# A nanobody interface with PqqA binding protein

The starting design is a 120-residue nanobody (VHH) that sits against helices and adjoining loops of its target, PqqA binding protein. All structures and effects described here come from a computational model, so they are plausible predictions that no experiment has checked.

Target sequence: MAGPRHISVSEASRPVLPRHAKLKYDETREVWVILAPERVLAPDEIAVEVLQLCNGERSVGDVSDQLAAKYAAPREAILTDVIAMLQDLADKGFLTEAREKTS

Starting nanobody: EVQLVESGGGVVQPGRSLRLSCAASGFIIKLYSMHWVRQAPGKGLEWIGNIDVRGNTNYNPSLKSLVTISRDDSTNTLYLQMNSLRAEDTAIYYCARERLGWYSGDFDYWGKGTLVTVSS

Structure prediction before any mutation:
């Protein structure tokens, strides 16, 4: 029996791109991409901002707070959409939960 | 709650111009790719065009000389300007929001539509 590889994204999650995926700006084509060993993904501009904030230390709630403040948007609407987007990325295998720091 | 409400439809004479509005509430319109789609009587859905987060517009090639999509971020409103209307432009016109994430073409919210009838 094989369980799912993806995480369940919630407001408390502290997501980060896994080591095998990289958010990169393609200077020649002037677009952002997510590079992975077997595929390239093309996030939209707001998804890029979300991923740039997902540094493993910010919760999804923190990310949503920042975007809602930046765009003067209803926080719950932003949170709902950010969770949905991040869950989709997790289901594709391109999102993980940050490991707890250890000393 | 997210809502999209189209308005500005009605009966217009051929050759005239018409501007449709789509008032958005519950979200900030400039954060999403927004689309106009129409459905003529007895026909399927026809994509008209979009305006993306950066403000770039793309149009159905068969319509691009006849339509202009814009938005007003201060009123949270999407617009469709249609020129040189013809009988075949008779349709229900919908605005739709593309869901956040990828350039997928997946629309997560639709308005109820506004009817445009082009008749002499």
């Amino acid at each position: 029996m094989a369980g799912p590889r993806h995480i369940s994204v919630s407001e408390a999650s502290r997501p980060v791109l896994p080591r095998h995926a990289k958010l990169k700006y393609d200077e020649t084509r002037e677009v952002w991409v997510i590079l992975a060993p077997e595929r390239v993904l093309a996030p939209d501009e707001i998804a890029v901002e979300v991923l740039q904030l997902c540094n493993g230390e910010r919760s999804v709630g923190d990310v949503s707070d920042q975007l809602a403040a930046k765009y003067a948007a209803p926080r719950e609407a932003i949170l709902t959409d950010v969770i949905a987007m991040l869950q989709d990325l997790a289901d594709k295998g391109f999102l993980t939960e940050a490991r707890e720091k250890t000393s | 709650e997210v809502q999209l409400v189209e308005s500005g439809g009605g009966v217009v004479q051929p050759g005239r111009s018409l501007r449709l509005s789509c008032a958005a509430s519950g979200f900030i319109i400039k954060l999403y790719s927004m689309h106009w789609v129409r459905q003529a009587p007895g026909k399927g859905l026809e994509w008209i065009g979009n305006i993306d987060v950066r403000g770039n517009t793309n149009y159905n090639p068969s319509l691009k000389s006849l339509v202009t999509i814009s938005r007003d971020d201060s009123t949270n409103t999407l617009y469709l300007q249609m020129n040189s209307l013809r009988a075949e432009d008779t349709a229900i016109y919908y605005c739709a929001r593309e869901r956040l994430g990828w350039y997928s073409g997946d629309f997560d919210y639709w308005g109820k539509g506004t009817l445009v009838t082009v008749s002499s």

Numbering runs sequentially along each chain, without an antibody scheme. In CDR3, Leu100 rests against target Ile46, Asp81 and Met85, the Gly101 backbone hydrogen-bonds to target Asp44, and Trp102 covers a patch around target Pro43 and Leu89. CDR2 meets target Glu45 and Ile46, while CDR1 reaches target Tyr71, Ala73 and Pro74. Binder Tyr32 and Arg97 both make polar contacts with target Asp81.

Each mutant is compared with the baseline, the best design so far, which at first is this starting design.

## CDR1 and the target's Asp44 to Ile46 stretch

L31T+Y32R changes CDR1, where Leu31 lies against target Ile46 and Tyr71, and Tyr32 hydrogen-bonds to target Asp81. The mutant is expected to be a much weaker binder. It has no reliable pose. Lost hydrophobic contact or a poorly fitting arginine could be responsible.

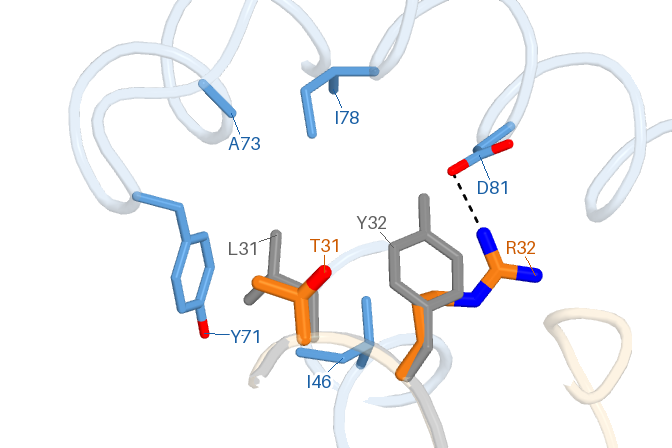
L31T+Y32R near target Ile46, Tyr71 and Asp81, with old side chains gray, new ones orange and target residues blue. Here and below, any dashes link polar atoms that lie close in one sampled model; a bond that most other predictions lack is treated as absent in the text.

R54N+Y103F alters two partners of target Glu45: Arg54 in CDR2 forms a salt bridge with it, and Tyr103 in CDR3 a hydrogen bond. The pair is predicted to destabilize the complex greatly. No dependable placement emerges, perhaps because the charge and the hydroxyl serving that carboxylate disappear together.

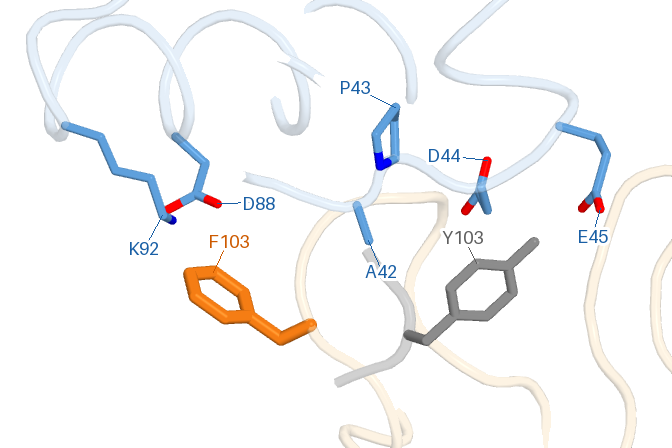
Y103F laid onto the baseline pose, near target Asp44 and Glu45.

R54M+Y103W replaces the same partners of target Glu45 with methionine and tryptophan. A far weaker binder is expected. Its position is uncertain, but largely nonpolar bulk seems a poor substitute for polar bonds to an acid.

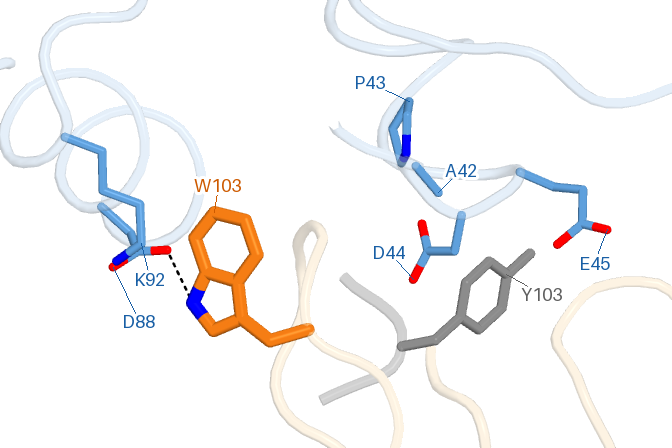
Y103W with target Pro43, Asp44 and Glu45.

I28V+G101F shortens Ile28, which touches target Ala73 and Pro74, and adds a ring at Gly101, the backbone partner of target Asp44. This is predicted to destabilize the complex severely. With no trustworthy pose the cause is open, though phenylalanine may crowd the closely paired backbones.

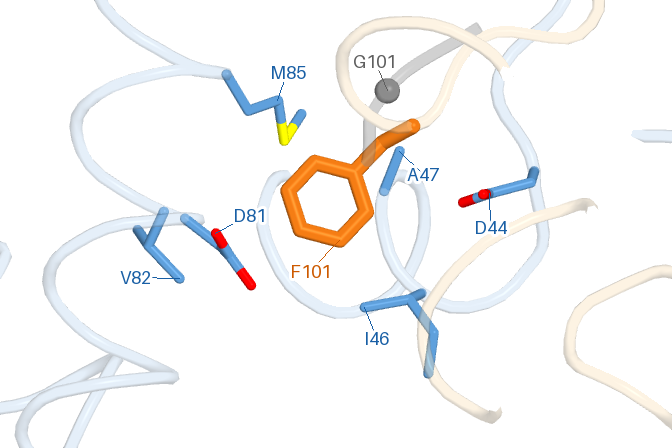
G101F with target Asp44, Ile46, Ala47 and Met85.

R99Y+L100Y puts tyrosines in CDR3. Arg99 only grazes target Asp44, Ala84 and Asp88, whereas Leu100 nestles among target Ile46, Asp81 and Met85. The mutant is expected to bind much more weakly. The model cannot place it convincingly, and adjacent rings may be too bulky here.

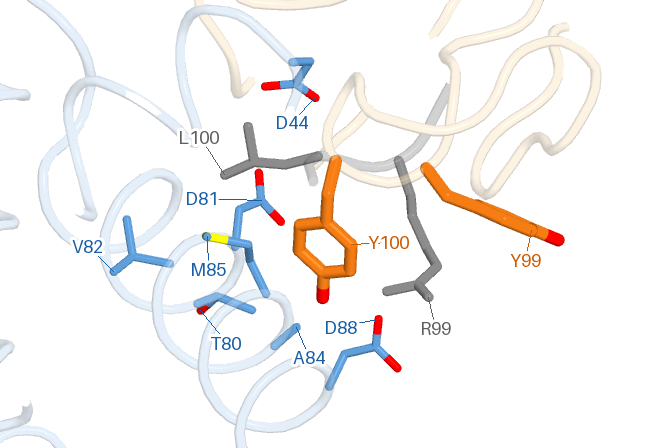
R99Y+L100Y laid onto the baseline pose, near target Asp81, Met85 and Asp88.

R99K+Y103F exchanges the lightly engaged Arg99 for lysine and removes the Tyr103 hydroxyl, which bonds to target Glu45. Strong destabilization is predicted, and no clear pose results. Losing that bond may matter in this setting, but neither change is tested alone.

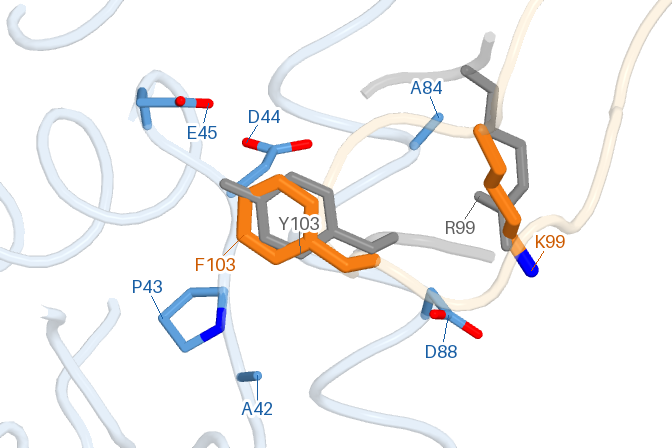
R99K+Y103F with target Asp44, Glu45 and Asp88.

## The CDR1 and CDR3 edges

I28L+Y32H changes the CDR1 residues that touch target Ala73 and Pro74 (Ile28) and Asp81 (Tyr32). This mutant is expected to be a stronger binder and becomes the baseline. Leu28 now meets target Tyr71 and Ala73, His32 keeps the hydrogen bond to target Asp81 without the packing, and Leu100 gains target Ala47. The smaller ring or the reshaped aliphatic chain may let the loops settle better.

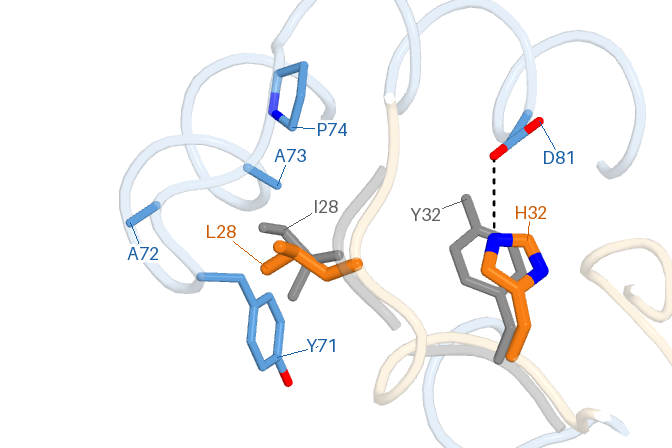
I28L+Y32H with target Tyr71, Ala73, Pro74 and Asp81.

Y103N+G105M lies in CDR3, where Tyr103 leans on target Asp44 and Glu45, hydrogen-bonding to the latter, and Gly105 has no lasting contact. The pair is predicted to stabilize the complex, and both changes are carried forward. Asn103 retains only the contact with target Asp44, and Met105 finds no steady partner. The tyrosine's hydrogen bond is therefore dispensable here, although the contacts do not explain the gain.

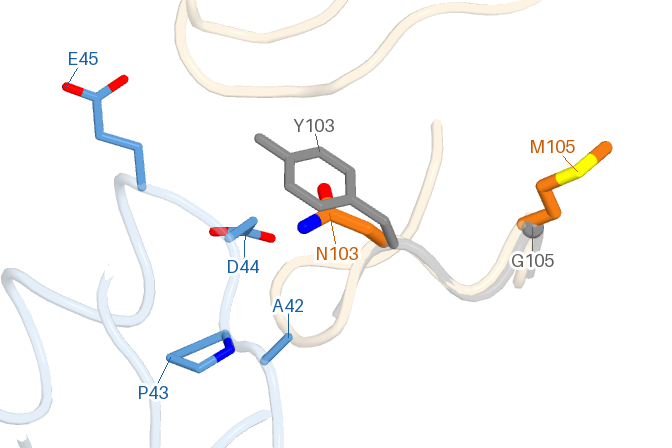
Y103N+G105M with target Ala42, Pro43, Asp44 and Glu45.

## The hydrophobic patches and their surroundings

L31E+L100Y replaces two leucines that share target Ile46. Leu31 also touches target Tyr71, and Leu100 target Ala47, Asp81, Val82 and Met85. The expected result is a far weaker binder, with no settled pose. A charge against nonpolar surface and a ring in a leucine-sized space could both contribute.

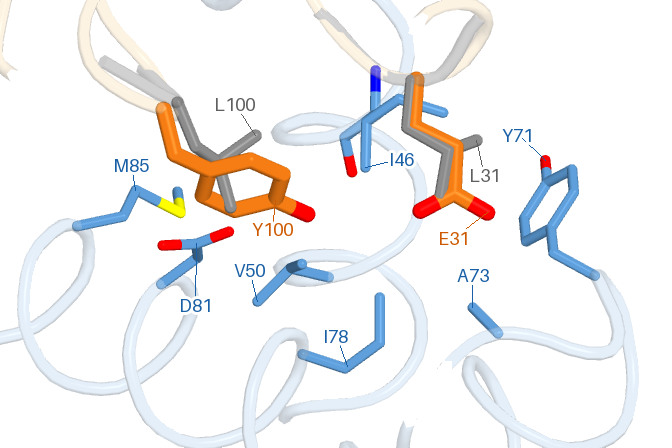
L31E+L100Y laid onto the baseline pose, near target Ile46, Tyr71 and Met85.

D52N+W102L changes Asp52 in CDR2, which has no stable contact, and Trp102, which covers target Ile34, Pro43 and Leu89 and hydrogen-bonds to target Asp88. Predicted stability is about the same, so the baseline stays. Leu102 touches target Leu41, Pro43 and Leu89, while Val53 gains target Glu45 and Asn103 loses target Asp44. A smaller hydrophobic group apparently suffices at 102.

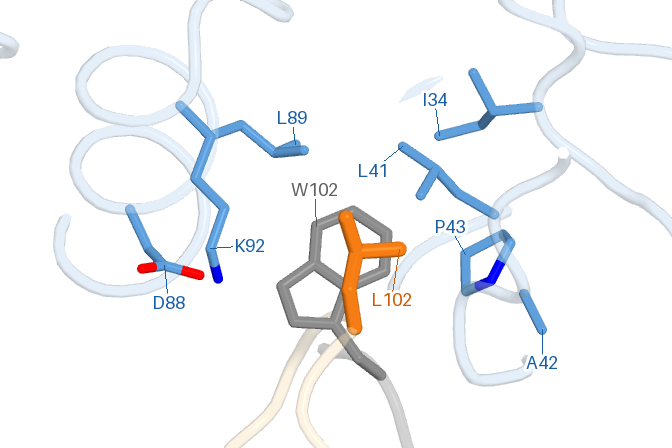
W102L with target Ile34, Leu41, Pro43 and Leu89.

H32Y+S33T restores tyrosine where His32 bonds to target Asp81, and adds a methyl to Ser33, which has no regular target partner. The mutant is expected to be a weaker binder. Yet Tyr32 both bonds to and lies against target Asp81, and Asn103 gains a hydrogen bond to the target Ala42 backbone. These contacts leave the loss unexplained.

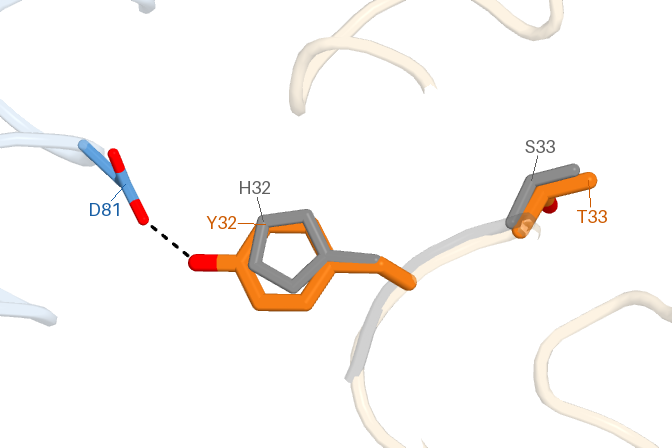
H32Y+S33T with target Asp81.

V53A+R99K trims Val53, which rests on target Ile46, and swaps Arg99, which brushes target Asp44 and Ala84. Binding is expected to be essentially unchanged, and neither change is kept. Ala53 only skims target Glu45 and Ile46, Lys99 skims target Asp44, and Asn103 bonds to the target Ala42 backbone. Small losses and gains may cancel.

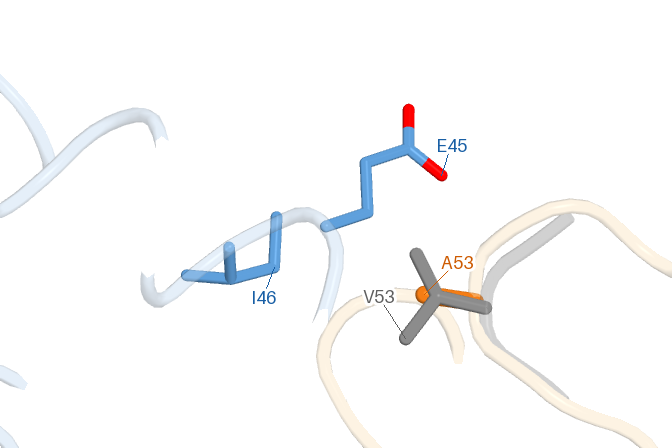
V53A with target Glu45 and Ile46.

## The surface between target Ile46 and Met85

F27Y+L100Y changes Phe27 in CDR1, which makes no steady contact, and Leu100, seated among target Ile46, Ala47, Asp81, Val82 and Met85. The pair is predicted to destabilize the complex. Tyr27 just reaches target Ala77, Tyr100 loses target Ala47 and Val82, and Leu31 loses target Ile46. The ring probably cannot sit as deeply as leucine.

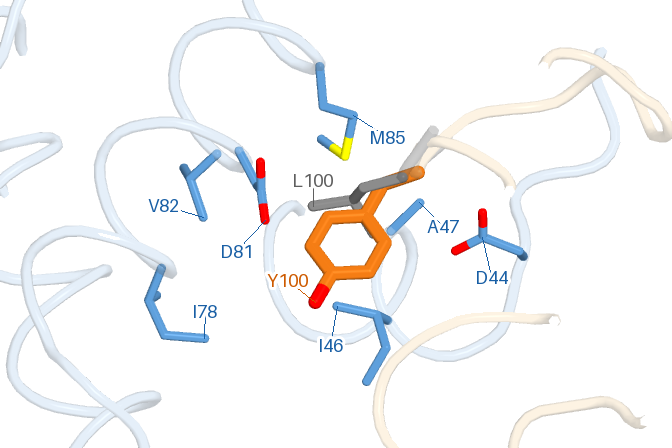
L100Y with target Ile46, Ala47, Val82 and Met85.

F27Y+L100I repeats the CDR1 change and puts isoleucine in that same leucine's seat. The mutant is expected to bind about as well as the baseline, which is retained. Ile100 holds target Ile46, Ala47 and Met85 but not Asp81 or Val82. Tyr27 again grazes target Ala77, and Asn103 bonds to the target Ala42 backbone. Because the previous mutant shares F27Y, the comparison isolates position 100, where isoleucine seems to fit better than tyrosine.

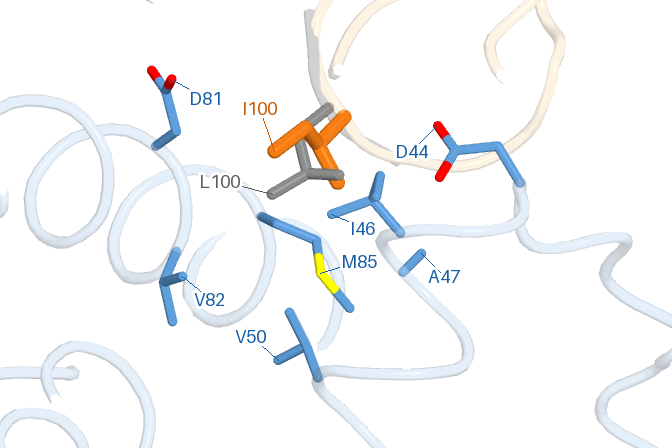
L100I with target Ile46, Ala47 and Met85.

L100P+N103D replaces the same central leucine along with Asn103, which lies against target Asp44. A large destabilization is predicted. Pro100 keeps only target Asp81 and Met85, and Asp103 has no lasting contact, although Trp102 gains target Lys92. Proline may distort the loop and underfill the site, while aspartate may be repelled by the target's nearby acids.

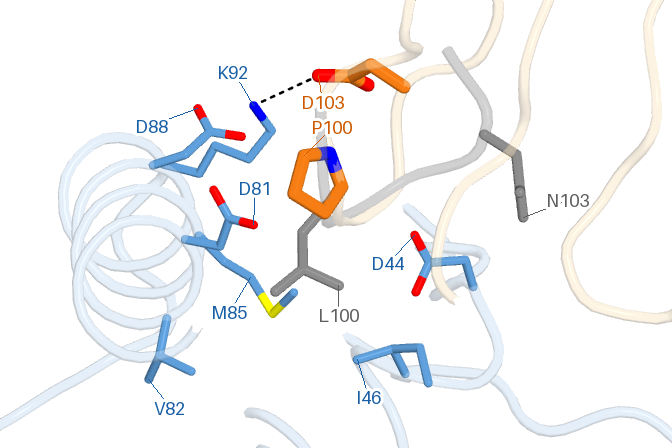
L100P+N103D with target Asp44, Asp81 and Met85.

## The flanks at target Tyr71 and Pro43

L28Y+V53E changes Leu28, against target Tyr71 and Ala73, and Val53, against target Ile46. A weaker binder is expected. Tyr28 keeps the same partners and Trp102 gains target Leu41, but Glu53 now presses against target Asp44 as well as Ile46. Repulsion between the carboxylates is a likely cost.

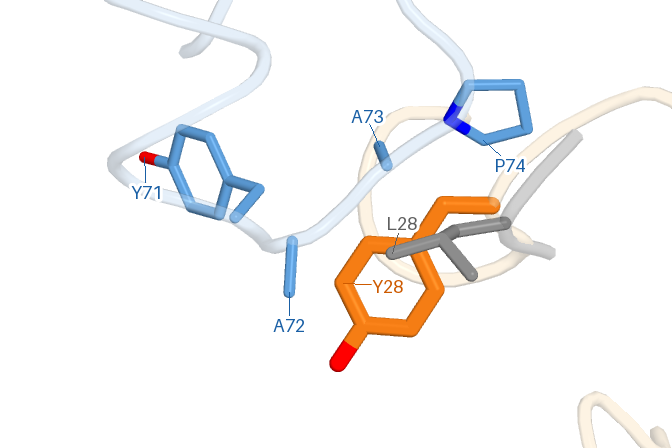
L28Y with target Tyr71, Ala73 and Pro74.

N103T+D108G alters Asn103, beside target Asp44, and Asp108, whose negative charge lies near target Asp81. Together they are predicted to destabilize the complex sharply. No reliable pose remains, despite the removal of a like-charge pair. Asp108 might support the shape of CDR3, or branched threonine might fit poorly.

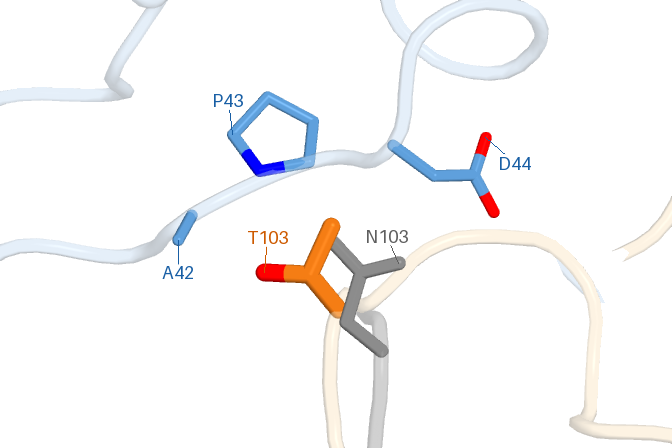
N103T with target Ala42, Pro43 and Asp44.

E98Q+W102L neutralizes Glu98 in CDR3, which has no steady contact, and shrinks Trp102, the partner of target Ile34, Pro43, Asp88 and Leu89. The mutant is expected to be a stronger binder and becomes the baseline. Leu102 meets target Leu41, Pro43, Leu89 and Lys92, and Asn103 hydrogen-bonds to the backbone of target Ala42 and Pro43. W102L made little difference alongside D52N, so removing the charge at 98 may help near this acidic surface, perhaps in concert with the smaller side chain.

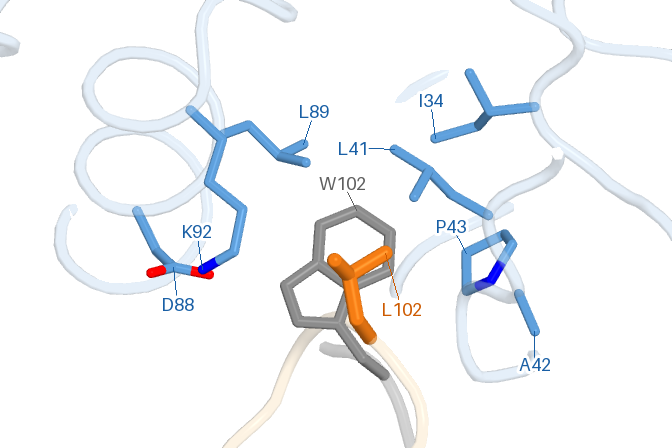
W102L with target Leu41, Pro43, Leu89 and Lys92.

## The whole interface

The best design carries I28L+Y32H+E98Q+W102L+Y103N+G105M. It is expected to be a much stronger binder than the starting design, and its confidently modelled interface includes a salt bridge from Arg99 to target Asp88.

Final nanobody: EVQLVESGGGVVQPGRSLRLSCAASGFLIKLHSMHWVRQAPGKGLEWIGNIDVRGNTNYNPSLKSLVTISRDDSTNTLYLQMNSLRAEDTAIYYCARQRLGLNSMDFDYWGKGTLVTVSS

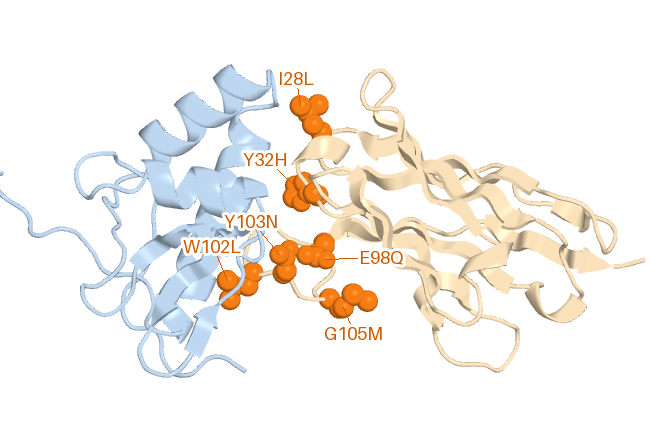
The final complex, with the target pale blue, the binder pale orange and side chains that differ from the start as orange spheres.

The predictions favor an aliphatic center: leucine or isoleucine at binder position 100, between target Ile46 and Met85, followed by Gly101 pairing with the target Asp44 backbone. Leucines at 28, 31 and 102 suit the surrounding nonpolar patches, and Asn103 extends the backbone pairing. The target's acids are met by polar or positive binder residues, with His32 and Arg97 at Asp81, Arg54 at Glu45 and the more replaceable Arg99 at Asp88.

Because the changes come in pairs, most warnings are tentative. The predictions disfavor designs with tyrosine or proline at binder position 100, a bulky residue at 101, or new acids at 31, 53 or 103, as well as those that give up Leu31, Arg54 or Asp108.